Q: Which surface of the target does this minibinder cover? The target is ribosomal protein L7Ae from Christensenella, or possibly one domain of it.

Target sequence: MGNEKFLRFLGLAARAGKLVYGAQGVDQAIKKRRAKLVIVDGSASENTKKEIGDACTYYRVRVIVLDESGVLGRSLHKPNNKVIGIVCPQFAQSAWDKYNAISGGETIEQD

Starting binder: NELLERLEKIVEEFIEYAEELLELIIKAGLSPKSSAEMMENIVKSFIKDLKEAIKEAEEEANQ

Computed backbone of the complex, before any changes:
């Protein structure tokens, strides 16, 4: 989980006003086709992960489920927050690319 | 002092966010209107952080 660039970028998206927070708010954003990427903290309940995952599948929204717990809360300074959605396509694409770089690039060069 | 350290960290964070936002604007070709709105939002967040740090320091001094 050497994903510091990804998490810092989520902090930027938050401060730029491009995030929706919470399972209910994110579910609504998915259904209204506003959410372009959804991120779920590892601490989210299995029911929350299933419900959000099913909605993302139906509405064809990319979803990232983190395996580490508490990461979203710390990174966004919202300790109880377990689900977010990015509502800007450009921020969503950049976040997606940064996350996948961890899997392909940063995993190889992790410091 | 403690307040100075808090302010320095807030400024450093703002600079990092502003630089990263500018990179996104350039790479993604965001419109001038969208770019201005997002920059305004991070500036407002920065000002809020400064005000909160000062308020907390004043409250600590009054105890």
């Amino acid at each position: 989980m050497g994903n510091e660039k990804f998490l810092r970028f989520l902090g930027l998206a938050a401060r730029a006003g491009k995030l929706v927070y919470g399972a209910q708010g994110v579910d609504q954003a998915i259904k209204k086709r506003r959410a372009k990427l959804v991120i779920v903290d590892g601490s989210a309940s299995e029911n929350t992960k299933k419900e959000i995952g099913d909605a993302c599948t139906y509405y064809r929204v990319r979803v990232i489920v983190l395996d580490e717990s508490g990461v979203l809360g710390r990174s966004l300074h919202k300790p109880n927050n377990k689900v977010i959605g990015i509502v800007c396509p450009q921020f969503a694409q950049s976040a997606w690319d940064k996350y996948n770089a961890i899997s392909g690039g940063e995993t190889i060069e992790q410091d | 002092n403690e307040l100075l350290e808090r302010l320095e960290k807030i400024v450093e964070e703002f600079i990092e966010y502003a630089e990263e936002l500018l990179e996104l604007i350039i790479k993604a070709g965001l419109s001038p209107k969208s770019s201005a709105e997002m920059m305004e939002n991070i500036v407002k967040s920065f000002i809020k952080d400064l005000k909160e740090a000062i308020k907390e320091a004043e409250e600590e001094a009054n105890q």

A: Two binder helices and their connecting loop cover a mostly helical patch, where nonpolar side chains lie beside positively charged ones. The structures are computed, so every binding effect is a prediction rather than a measurement.

Q: How does a binder mutant with E13A, L21M and D49E fare?

A: E13 in helix 1 and D49 in helix 2 form salt bridges with target R15, while L21 touches target L12. The mutant is predicted to weaken binding greatly. It has no reliable pose, so disrupted charge pairing is only a possible cause.

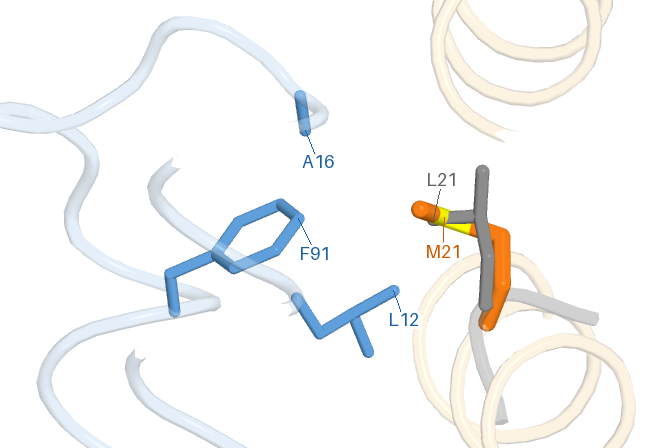
L21M is shown near target L12, A16 and F91, with the old side chain gray, the new one orange and target residues blue. Each close-up shows one of several predicted models, with close polar atoms joined by dashes; some don't hold up in repeat predictions, and the text doesn't count them.

Q: What about E13D, I42V and F46Y?

A: E13 pairs with target R15, I42 rests against target R15 and A16, and F46 has no lasting contact. These changes are expected to enhance affinity, making this the current lead. D13 pairs with target R8, whose backbone gains a hydrogen bond from binder Y17. Y46 and the V42 backbone hydrogen-bond to target R15. Engaging both arginines more fully may explain the gain, though no change is isolated.

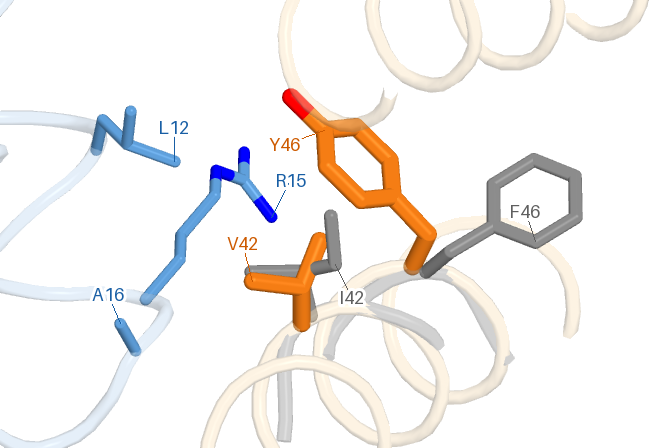
I42V and F46Y appear beside target L12, R15 and A16.

Q: And L30I, in the loop?

A: L30 lies against target Q90. The change is predicted to strengthen binding and is carried forward. I30 keeps that contact, and binder L24 regains one with target F9, perhaps because the different branching adjusts nearby packing.

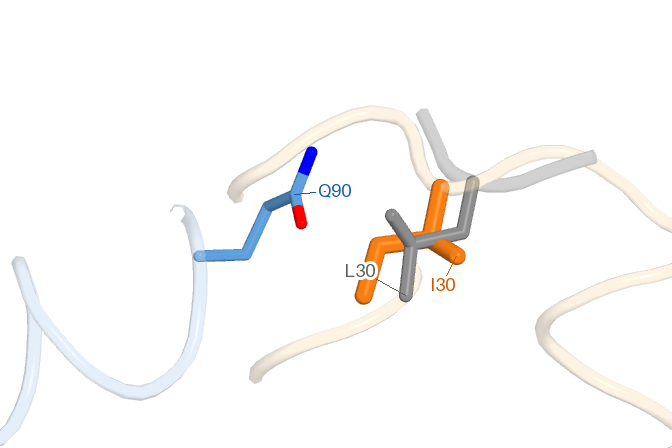
L30I is shown with target Q90.

Q: What happens with E20M, I30K and S45F?

A: E20 touches target F9 and L12, I30 meets target Q90, and S45 hydrogen-bonds to target R15. The combination is predicted to be very harmful. M20 also reaches target R8 and K30 hydrogen-bonds to Q90, but R15 loses its polar links to binder positions 45 and 49. Phenylalanine may disturb that network.

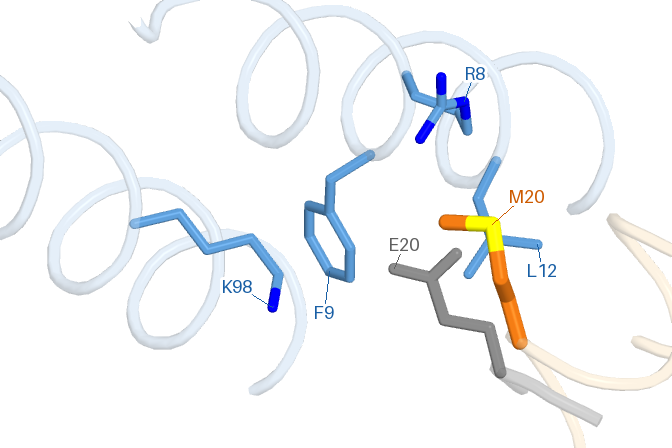
E20M appears among target R8, F9, L12 and K98.

Q: How about D13Q, V42D and Y46D?

A: D13 pairs with target R8, V42 and Y46 hold target R15, and V42 also touches target A16. This mutant is expected to reduce affinity sharply. No dependable pose emerges; placing a charge at the packed position 42 could be costly.

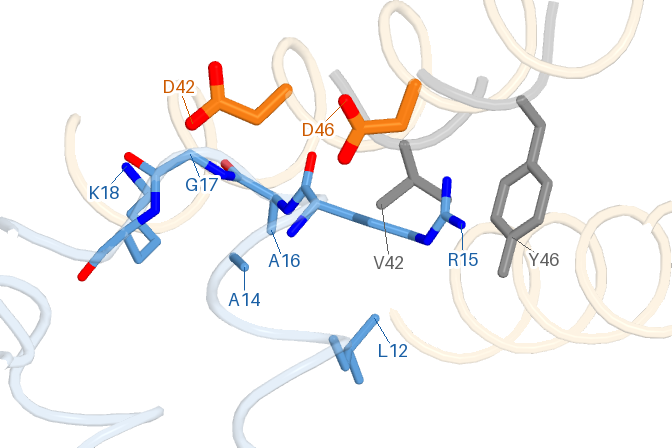
V42D and Y46D are overlaid on the earlier design's pose near target L12, R15 and A16.

Q: And D13R, L21R and D49F?

A: D13 and D49 pair with target R8 and R15 respectively, while L21 contacts target L12 and F91. These changes are predicted to weaken binding severely. The pose is uncertain, but removing acids and adding arginines plausibly suits this basic patch poorly.

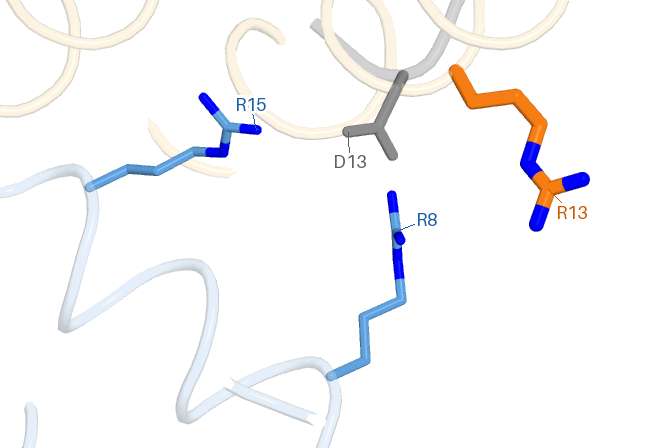
D13R is overlaid on the earlier design's pose beside target R8 and R15.

Q: What does E16D do alone?

A: E16, in helix 1, forms a salt bridge with target R8. Shortening it is predicted to be harmless, with no clear gain, so the current lead stays. D16 makes no lasting contact, suggesting that this bridge is dispensable.

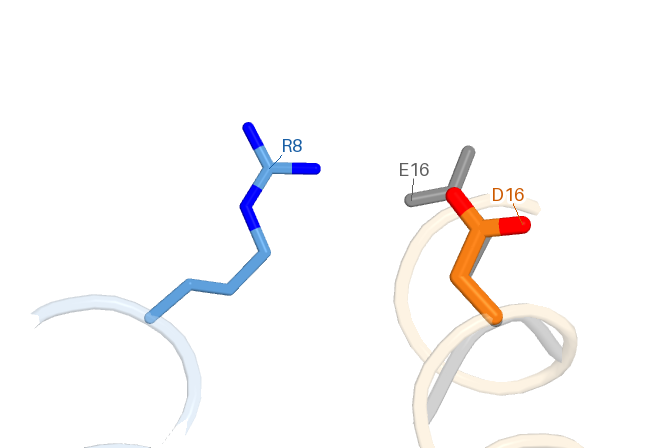
E16D is shown with target R8.

Q: What of D13W, E20W and N41L?

A: D13 pairs with target R8, E20 lies against target F9 and L12, and N41 hydrogen-bonds to the backbone of target A16. The set is predicted to be highly harmful. Without a trustworthy pose, crowding and lost polar bonds remain guesses.

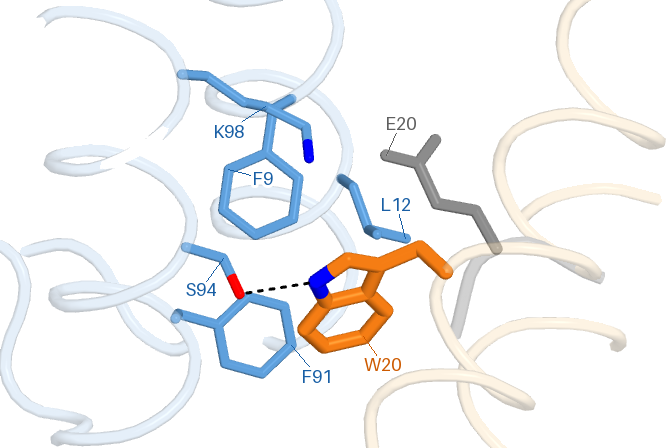
E20W appears near target F9, L12, F91, S94 and K98.

Q: And Y17L by itself?

A: Y17, in helix 1, touches target R8, G11, L12 and R15, and hydrogen-bonds to the R8 backbone. Leucine is expected to reduce affinity greatly. It reaches only R8 and L12, suggesting that nonpolar packing alone is insufficient here.

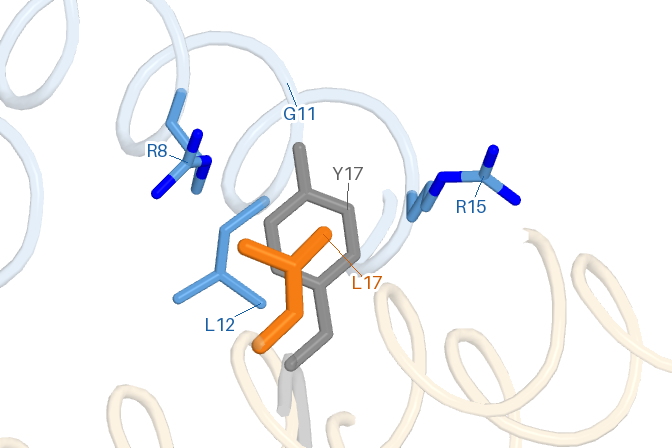
Y17L is shown against target R8, G11, L12 and R15.

Q: How does Y17H fare with S45R?

A: Y17 spans target R8 to R15, and S45 hydrogen-bonds to R15. The pair is predicted to weaken binding substantially. H17 retains the bond to the R8 backbone but loses R15, while R45 bonds to the R15 backbone. Either the shorter reach or the added positive charge could be responsible.

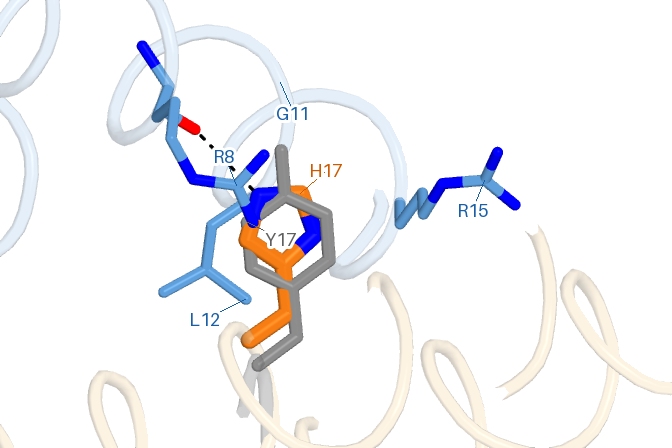
Y17H appears with target R8, G11, L12 and R15.

Q: What about Y17D with A28M?

A: Y17 contacts both target arginines, and A28, near the end of helix 1, touches target Q90. This mutant is predicted to strengthen binding and becomes the current lead. D17 forms salt bridges with target R8 and R15 while still touching L12, and M28 extends to target Q93. Charge pairing and added packing may both contribute.

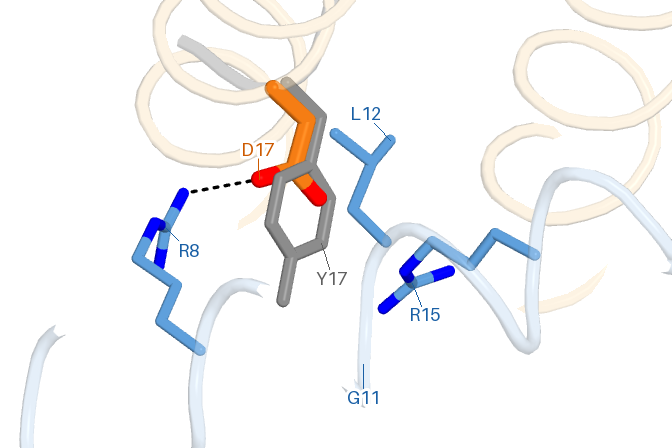
Y17D is shown among target R8, G11, L12 and R15.

Q: And D13Y, E20L and Y46D?

A: D13 pairs with target R8, and Y46 hydrogen-bonds to target R15. E20 touches target F9 and L12 and pairs with target K98. The changes are expected to reduce affinity steeply. D46 gains a salt bridge to R15, but those at positions 13 and 20 vanish, as does packing by binder L21. The losses probably outweigh the gain.

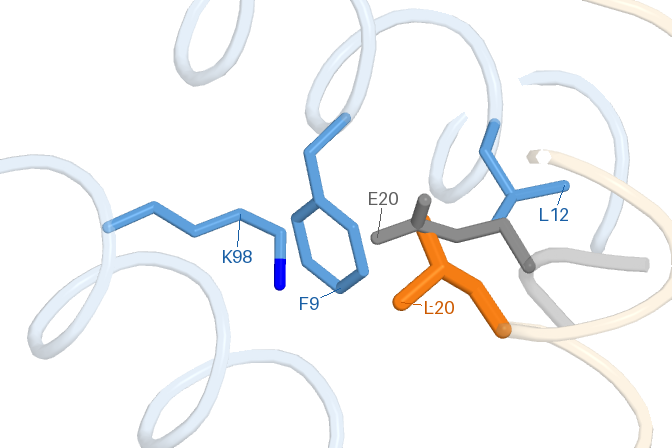
E20L appears beside target F9, L12 and K98.

Q: What follows from E5R, M28E and Y46T?

A: E5 has no stable target contact, M28 meets target Q90 and Q93, and Y46 holds target R15. Together the changes are predicted to be very harmful. E28 keeps only Q90, T46 loses contact, and binder S45 and D49 lose their bonds to R15. The tyrosine may help position that arginine for its other partners.

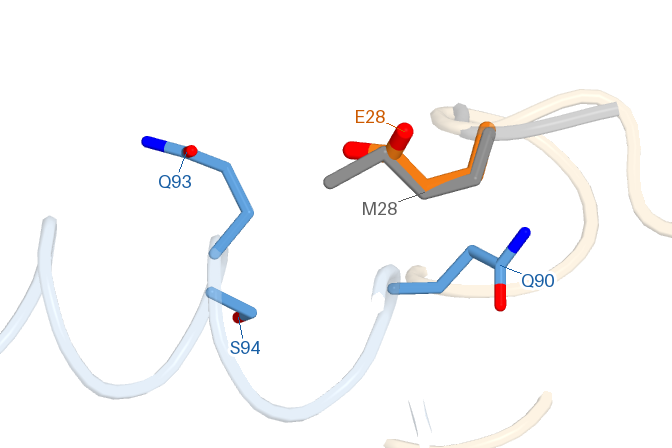
M28E is shown near target Q90, Q93 and S94.

Q: How about D13W with S45D?

A: D13 pairs with target R8, and S45 hydrogen-bonds to target R15. This mutant is predicted to weaken binding greatly. D45 gains a salt bridge to R15, but W13 merely rests against R8, and binder I30 leaves target Q90. Another acid at R15 apparently cannot offset those losses.

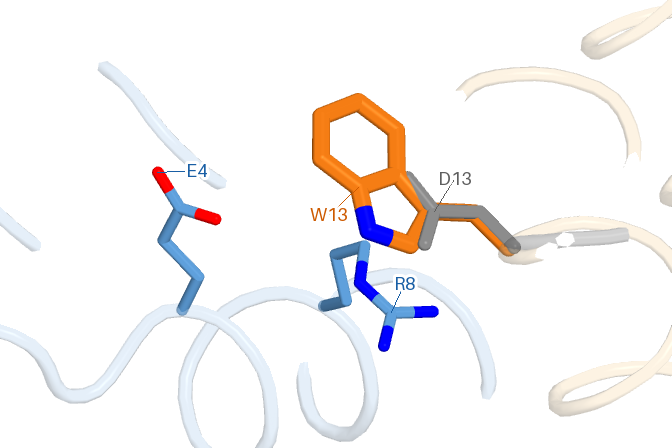
D13W appears near target E4 and R8, with the old binder overlaid on the new pose.

Q: And I30S with S45Y?

A: I30 touches target Q90, while S45 bonds to target R15. The pair is predicted to be harmful, though less severely. S30 loses contact, and Y45 hydrogen-bonds to target H77 instead. Reduced loop packing may matter, as may repulsion from binder K9, now close to target R8.

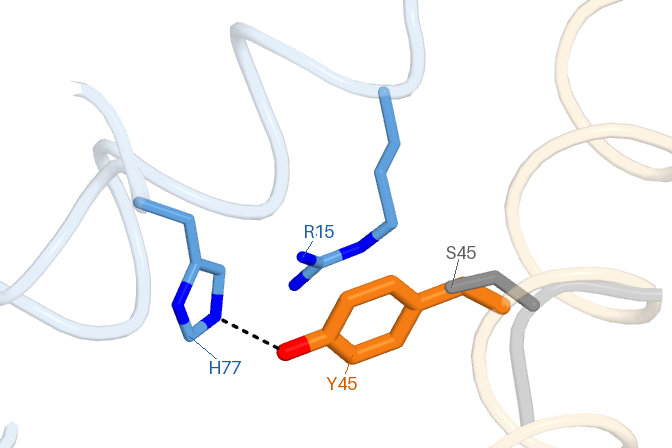
S45Y appears with target R15 and H77, with the old binder overlaid on the new pose.

Q: What do D13Q, N41D and V42L do?

A: D13 pairs with target R8, while N41 and V42 hydrogen-bond to the target backbone at A16 and R15 respectively. The mutant is expected to reduce affinity. Those interactions all disappear, which likely explains the decline, although D41 still touches A16 and L42 meets target L12 and R15.

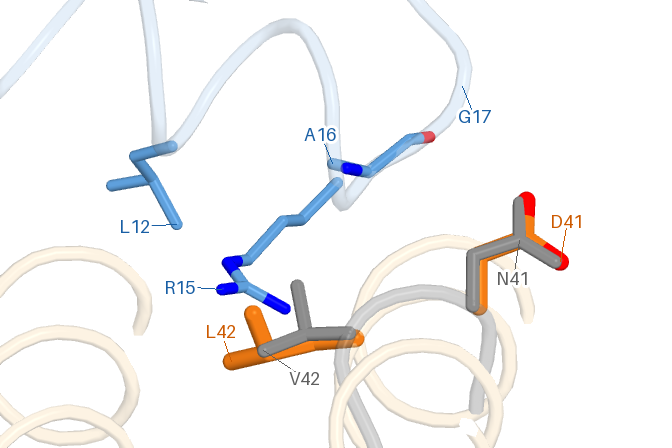
V42L and N41D are shown near target L12, R15, A16 and G17.

Q: What about D17P alone?

A: D17 bridges target R8 and R15. Proline is predicted to weaken binding drastically. It touches target R8 and L12 but forms neither salt bridge, and it may also distort helix 1.

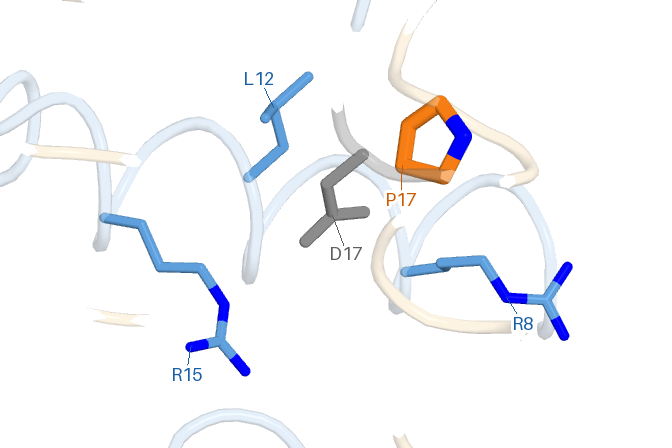
D17P appears beside target R8, L12 and R15.

Q: And D13E with E16L?

A: Both original acids pair with target R8. The changes are expected to leave affinity about the same, so the current lead stays. E13 preserves its salt bridge while L16 simply touches R8, again suggesting that position 16 needs no charge.

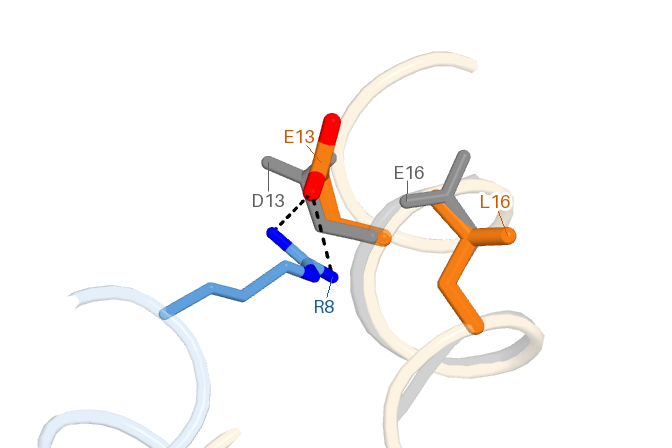
D13E and E16L are shown with target R8.

Q: Which design ranks highest overall?

A: The one carrying E13D, Y17D, A28M, L30I, I42V and F46Y, which together are expected to enhance affinity greatly over the start.

Final binder: NELLERLEKIVEDFIEDAEELLELIIKMGISPKSSAEMMENVVKSYIKDLKEAIKEAEEEANQ

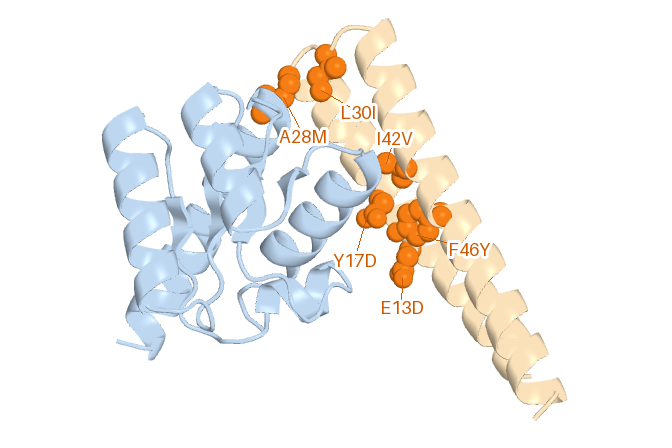
The final complex shows the target in pale blue and the binder in pale orange, with side chains that differ from the start as orange spheres.

Q: What does this target want from a binder?

A: The predictions favor acids facing its arginines: aspartate or glutamate at binder position 13 for target R8, D17 between target R8 and R15, and D49 for R15. Around target R15 and A16, they favor compact V42, small polar S45, aromatic Y46 and hydrogen-bonding N41.

Binder L21, L24 and M38 cover the nonpolar patch of target F9, L12 and F91, with binder E20 adding both packing and a salt bridge to target K98. Near target Q90, nonpolar M28 and I30 are favored. Binder position 16 is tolerant.

The predictions argue against leucine or proline at 17, and against combinations that remove the acid at 13 or 20, put bulky residues at 45 or shrink Y46. Most of those changes come in groups, so their individual effects remain uncertain.